An aspartate sat on a loop of our target, offering a negative charge beside the largely hydrophobic faces of nearby helices. The target was a CBS domain-containing protein from Methanomicrobia, and across this site lay a three-helix minibinder of 66 residues. All the structures and binding outcomes here were computed predictions, with nothing measured.

The target sequence: MKVKDLPIFDEFIRVHGETTVTEAAKRMVDDGVMDVIVVDAENRILGVVTLFTILEKVLAQGLDPSKVRCQEIVSANFATITKDSDVSQGITKYMAIQLSEGSDIPGLVVVEGKKLIGLLSVGDMLAAVAPRKQYKFSMV

The starting binder: GRPRTIEEMLRDPEERERLSDALADIESARALRYRAAADPDTDESPAELRERLRSELKAAVRRLLN

Here is the predicted structure of the unmutated complex.
């Protein structure tokens, strides 16, 4: 199973660096996601914004989220994978990061070169791993 | 014995279920800590909640690999 075979185009929001934190937060609520990938005009990844990023760098600092651009608060703490990688390689990389760091990352950012393709989320990894049903032994 | 690889775990139904449980634990830990961070009644700061999450994520993988 390859990364590209999974629904890597959802469970995140892509915004440009000039997008305000207020605008990004509204989209997070509307789409029901907690992770934002920030890109430049050429779709190159500038970084990641999570709920903790907004809490720590905007709200806890007393800043007005309508006056803060996402590029000002991005985290460089993200890991990548390519669309043609095996999902098992993605799970291996993700688990290694969690064992060593316990990092609050949404999954692995799927890239082609420096450009954003999608996100291999923990939900995608879980769906790929789910136990197989035993159809041949379950019915008479 | 050496630690099993993810590919080896995927071939064994019992190990595959352990891997599935670890991923589910990771996803739940993120969701629970985010919900706590949004709770006005929480006694923990955002930094304390992130450190608990960090510890929980590492522990989930350690249990899997043990």
């Amino acid at each position: 199973m390859k990364v590209k075979d999974l629904p890597i185009f959802d469970e995140f929001i892509r915004v440009h660096g000039e997008t305000t934190v207020t605008e990004a937060a509204k989209r997070m609520v509307d789409d029901g996601v907690m992770d934002v990938i920030v890109v430049d005009a050429e779709n190159r990844i500038l970084g990641v914004v999570t709920l903790f990023t907004i809490l720590e760098k905007v709200l806890a600092q007393g800043l007005d989220p309508s006056k803060v651009r996402c590029q000002e608060i991005v985290s460089a703490n993200f890991a990548t994978i390519t669309k043609d990688s095996d999902v098992s390689q993605g799970i291996t990389k993700y688990m290694a990061i969690q064992l060593s760091e316990g990092s609050d990352i949404p999954g692995l950012v799927v890239v082609e070169g420096k450009k954003l393709i999608g996100l291999l989320s923990v939900g995608d990894m879980l769906a790929a791993v789910a136990p197989r049903k035993q159809y041949k032994f379950s019915m008479v | 014995g050496r630690p099993r690889t993810i590919e080896e775990m995927l071939r064994d139904p019992e190990e595959r279920e352990r891997l599935s449980d670890a991923l589910a634990d990771i996803e739940s830990a993120r969701a629970l800590r985010y919900r706590a961070a949004a709770d006005p009644d929480t006694d923990e700061s955002p930094a304390e909640l992130r450190e608990r999450l960090r510890s929980e994520l590492k522990a989930a993988v350690r249990r899997l690999l043990n």

That aspartate was Asp104, and it met the binder's Arg30 and Tyr34, on helix 2, and Leu53, on helix 3. Each variant was made by mutating the current lead, the best binder up to that point.

We began with E17Q, R30V and P46A, predicted to render the binder far less potent at binding than the starting design. Arg30 had formed salt bridges with the target's Asp35 and Asp104; valine kept no lasting contact, and the binder's Tyr34 lost Asp104 too. Gln17 grazed the target's Pro131, and Ala46 met its Leu55. The missing charge pairing seemed the likeliest cause, although the mutations were not separated.

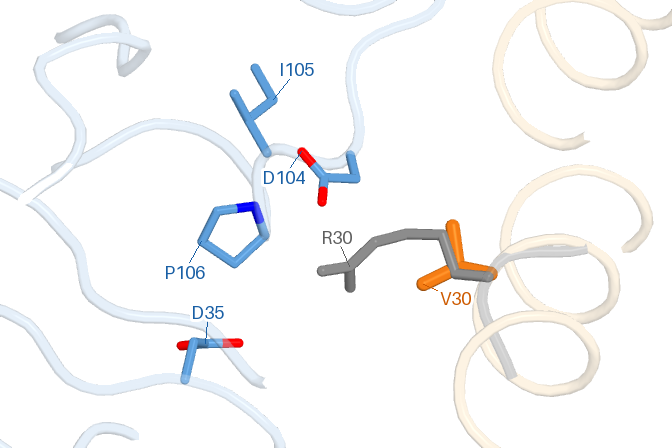
R30V near the target's Asp35, Asp104, Ile105 and Pro106, with the old side chain gray, the new one orange and target residues blue. Only one of the repeated predictions is pictured each time, with dashes for its possible hydrogen bonds; the description keeps to bonds found in a majority of the models.

For the binder carrying A47S and L65F, both on helix 3, the modelled association was favored over the starting design. Position 47 only brushed the target's Glu56, before and after. Phe65 gave up leucine's contact with the target's Leu99, and the binder's Tyr34 no longer nestled against Asp104. The contacts did not explain the gain, but this became the current lead.

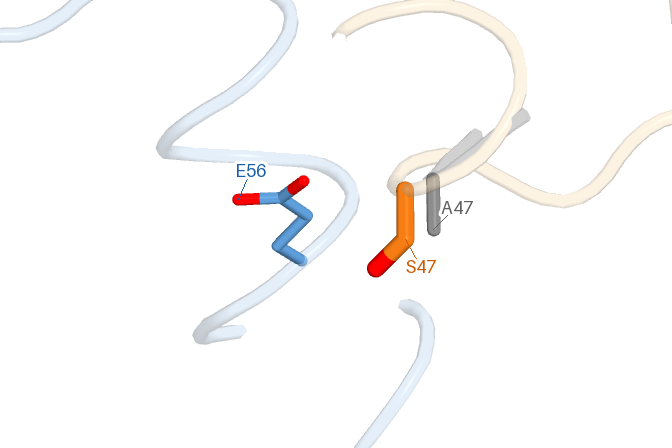
A47S beside the target's Glu56.

Together, S20T and R54K were predicted to be about binding-neutral. On helix 2, Thr20 settled against the target's Leu126 and Ala130, where serine had made only glancing contacts. On helix 3, Lys54 stayed against the target's loop but lacked arginine's hydrogen bond to the Glu101 backbone. The changes may have cancelled, or each mattered little. Neither was kept.

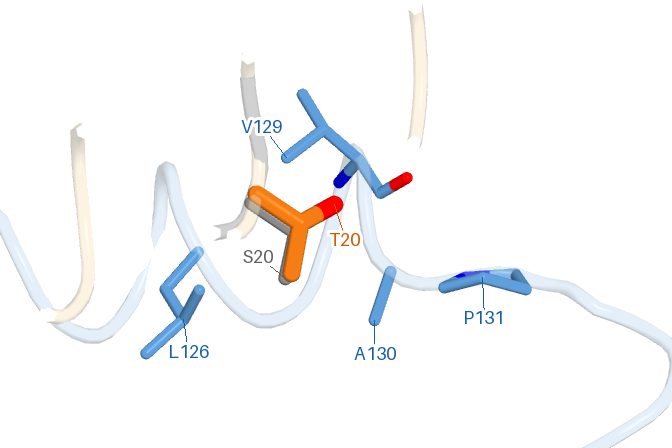
S20T with the target's Leu126, Val129, Ala130 and Pro131.

After R50V, the binder was expected to hold the target far more loosely than the current lead did. Arg50, on helix 3, had lain against the target's Phe52 while forming a salt bridge with Glu56. Valine preserved only the hydrophobic contact with Phe52, and the binder's Arg30 lost a hydrogen bond to the target's Ile105 backbone. The position appeared to need reach and positive charge.

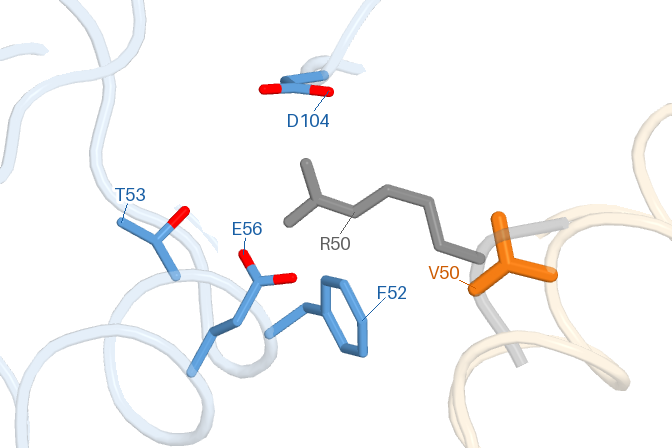
R50V with the target's Phe52, Thr53, Glu56 and Asp104.

With R33I and L53H in place, the binder underperformed the current lead in the prediction. Both new side chains leaned on the target's Phe52, which Arg33 had only skimmed, and His53 retained leucine's contact with Asp104. However, the binder's Tyr34 and Ala37 came away from Phe52, so the newcomers may have displaced better partners for that ring.

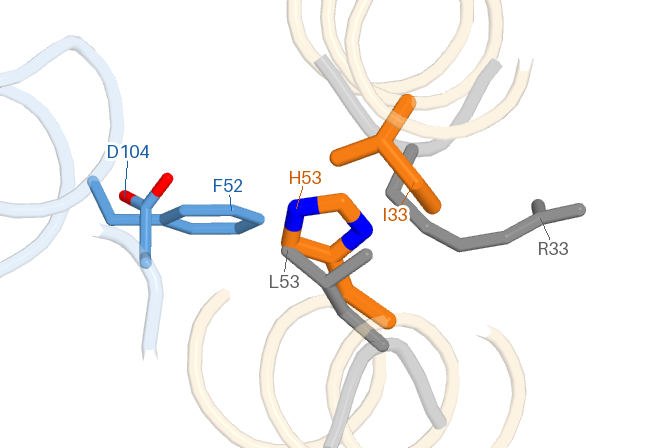
L53H and R33I with the target's Phe52 and Asp104.

I26V with R50K was predicted to leave the binder far less potent at binding. On helix 2, the smaller Val26 still reached the target's Tyr94 and Val122 but fell short of Met95. Lys50 preserved arginine's contacts, including the salt bridge to the target's Glu56. Thinner hydrophobic packing or lysine's different geometry could have been responsible; either way, a conservative-looking pair proved costly.

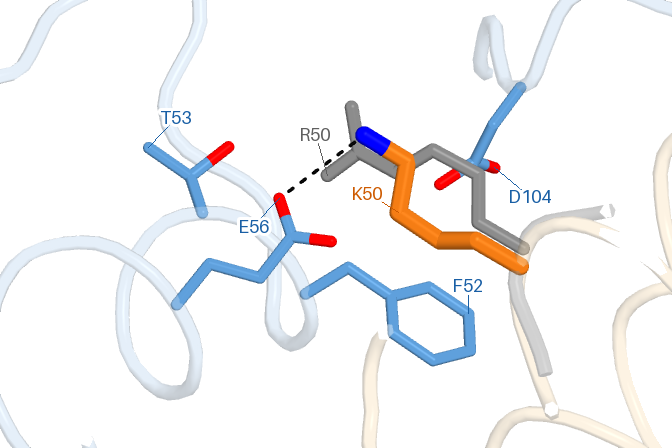
R50K with the target's Phe52, Thr53, Glu56 and Asp104.

For the variant carrying R16T and R54H, the computed association was strongly disfavored relative to the current lead. Arg16, on helix 2, had donated hydrogen bonds to the target's backbone at Ala128 and Val129, where a helix ended. Such exposed carbonyls generally suit arginine, and the short threonine lost those bonds. His54 still bonded to the target's loop, which cast suspicion on R16T without clearing R54H.

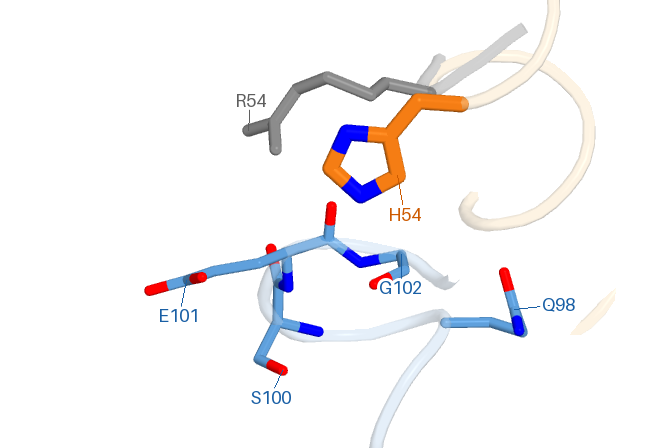
R54H with the target's Gln98, Ser100, Glu101 and Gly102.

The combination of L10N, L23F and A37F hindered predicted binding. Asn10 added a hydrogen bond to the target's Ala128 backbone, Phe23 spread onto its Ile91 and Tyr94 while leaving Val129, and Phe37 traded its Phe52 for Leu51 and Leu55. Meanwhile Ile6, on the binder's helix 1, left the target's Ser88, Ile91 and Thr92. The new contacts may have come at the price of unseating that helix.

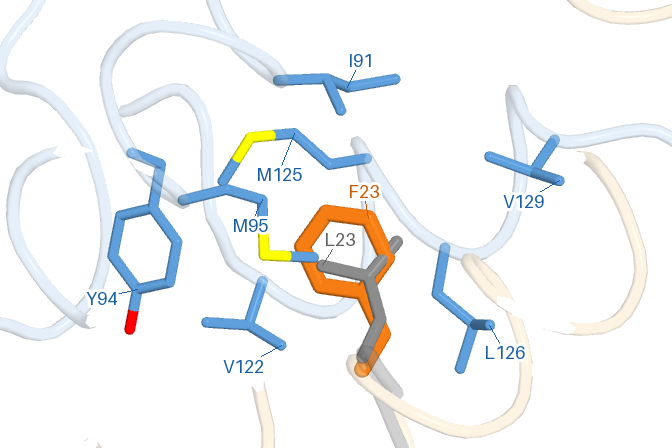
L23F among the target's Ile91, Tyr94, Met95, Val122, Met125, Leu126 and Val129.

After L19I and Y34R, the modelled grip was looser than the current lead's. Tyr34 had covered the target's Met34, Thr50, Leu51 and Phe52 and hydrogen-bonded to Asp104; arginine retained only Met34. Ile19, also on helix 2, weakened leucine's contact with the target's Val129. Either loss could have mattered, and placing a positive charge near an aspartate had produced no salt bridge.

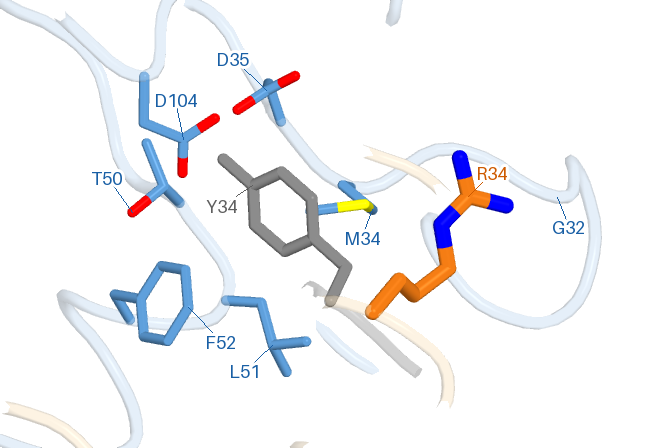
Y34R with the target's Met34, Asp35, Thr50, Leu51, Phe52 and Asp104.

With P46N in helix 3, the binder was predicted to underperform the current lead. Proline had rested against the target's Leu55 and Glu56, whereas asparagine reached only Leu55. The compact, rigid ring probably suited this spot better than a flexible polar group.

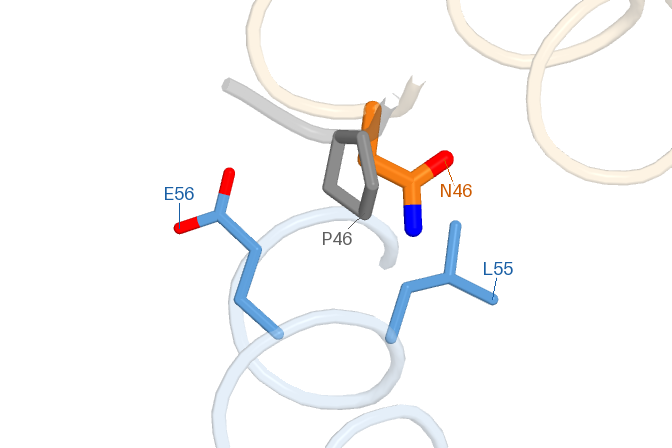
P46N beside the target's Leu55 and Glu56.

R54Y alone made the binder far less potent in computed binding. Tyrosine exchanged arginine's contacts at the target's Glu101 and Gly102 for hydrogen bonds to Ser103 and Asp104. The binder's Arg30, Leu57 and Lys58 all lost contacts along that same loop, suggesting that the ring disturbed more than its new bonds repaid.

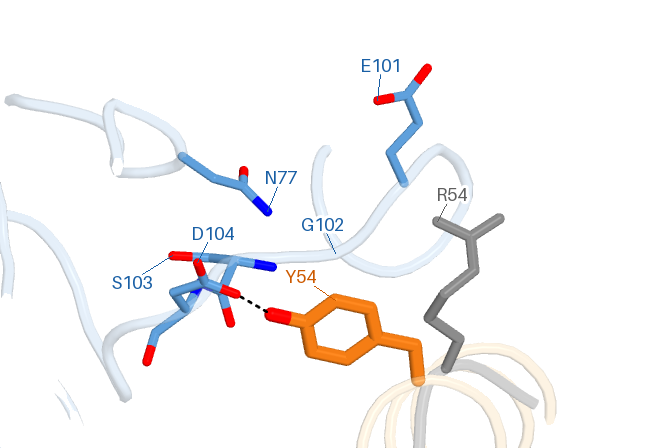
R54Y with the target's Asn77, Glu101, Gly102, Ser103 and Asp104.

For the binder carrying L19F, E27S and R54D, predicted association was heavily disfavored. The original residues had touched the target's Val129, Val122 and the loop around Glu101, respectively. The variant could not be placed reliably, so repulsion between its Asp54 and that acidic loop remained only a guess.

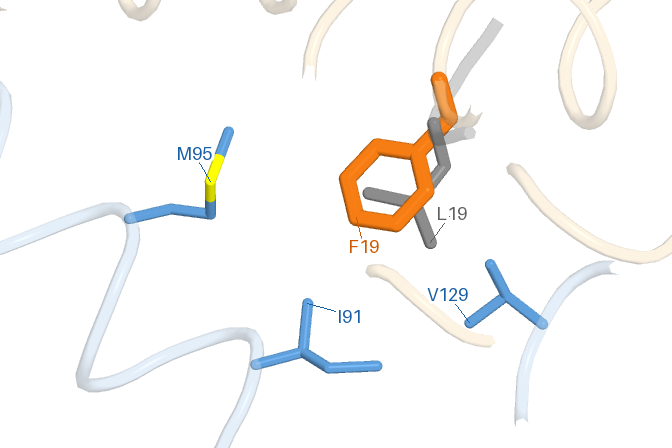
L19F with the target's Ile91, Met95 and Val129.

Y34H helped binding in the prediction. Histidine kept tyrosine's hydrogen bond to Asp104 and its contacts with the target's Met34, Leu51 and Phe52, letting go of Thr50. The binder's Arg30 now also lay against the target's Ile105, although Arg54 lost its bond to the target's Glu101 backbone. A smaller polar ring may have let the neighborhood fit more comfortably. This became the current lead.

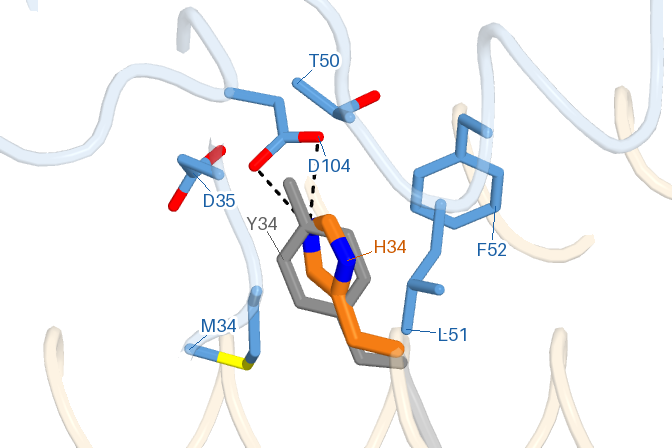
Y34H with the target's Met34, Asp35, Thr50, Leu51, Phe52 and Asp104.

After I26Y, the binder was expected to hold on far more loosely than the current lead did. Isoleucine had been tucked among the target's Tyr94, Met95 and Val122. With tyrosine, no dependable arrangement of the complex emerged, plausibly because the space could not take a large ring with a polar tip.

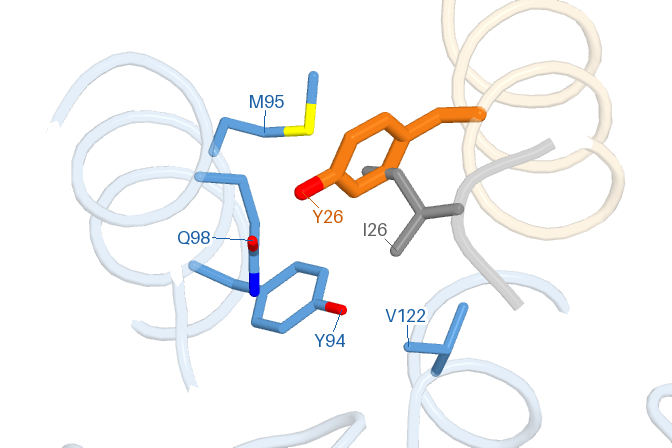
I26Y among the target's Tyr94, Met95, Gln98 and Val122.

With A24G, R33Y and V61A in place, the binder was predicted to outperform the current lead, and all three were carried forward. Gly24 drew back from the target's Leu126, and Tyr33, like arginine, merely grazed its Phe52. On helix 3, Ala61 kept the target's Gln98 and Leu99 but released Met95, which the binder's Leu64 and Phe65 now reached. Its Leu19 also gained the target's Ile91. Smaller side chains may have let the helices resettle, though no single mutation could claim the credit.

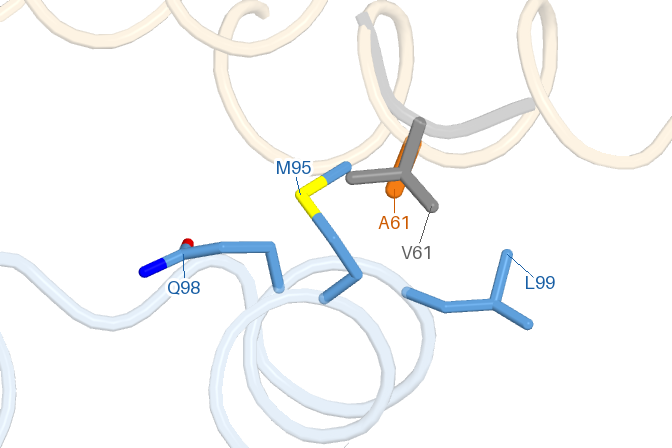
V61A with the target's Met95, Gln98 and Leu99.

R16G, L23F and R30V together were predicted to render the binder far less potent at binding. Arg16 had held the target's backbone from Ala128 to Ala130, Leu23 its Val122, Met125 and Leu126, and Arg30 its Asp35 and Asp104. The new contacts were too uncertain to read, but removing the arginines probably stripped away important polar anchors.

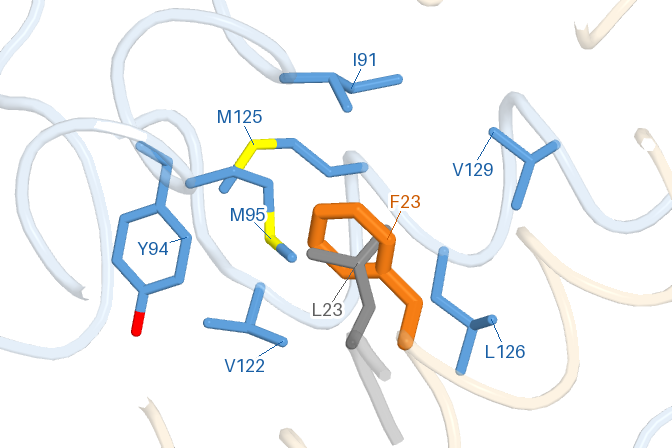
L23F with the target's Ile91, Tyr94, Met95, Val122, Met125, Leu126 and Val129.

For the variant carrying S20A, E27A and L57N, modelled association was about on par with the current lead. Ala20 made only light contacts, and Ala27 kept the target's Val122 while adding Phe137. Asn57 hydrogen-bonded to the target's Gln98 and Gly102 backbone, where leucine had simply rested. Those bonds may only have repaid the cost of taking an amide out of water. The mutations were not kept.

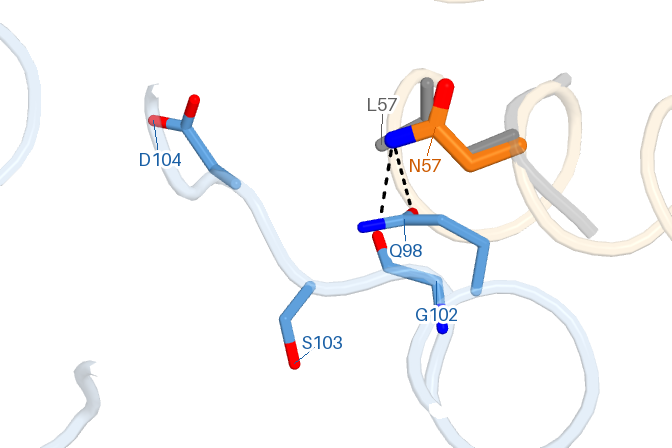
L57N with the target's Gln98, Gly102, Ser103 and Asp104.

The best design overall therefore carried A24G, R33Y, Y34H, A47S, V61A and L65F. It was predicted to bind far better than the start, with a confidently modelled interface.

Its sequence: GRPRTIEEMLRDPEERERLSDALGDIESARALYHRAAADPDTDESPSELRERLRSELKAAARRLFN

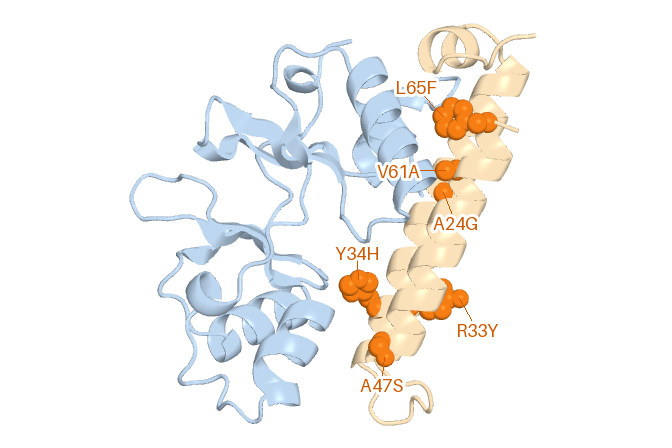
The whole final complex, with the target pale blue, the binder pale orange and side chains that differ from the start as orange spheres.

So what did this target want from a binder? The predictions favored arginine at binder position 50, facing the target's Glu56, and, on evidence from combined mutations, at 30, facing Asp35 and Asp104, and at 16, facing the helix end around Val129. At 34 they preferred histidine, a compact ring that could still bond to Asp104. Binder position 54 seemed to suit a flexible positive side chain, and 46 did better with proline than asparagine.

On the hydrophobic surface, they favored medium aliphatic residues, the binder's Ile6, Leu19, Leu23 and Ile26, with the small Ala61 accompanying Leu64 and Phe65 near the target's Met95 and Leu99. They argued against shortening the anchoring arginines, putting large rings at binder positions 26, 54 and possibly 23, and gaining new contacts at the expense of established ones.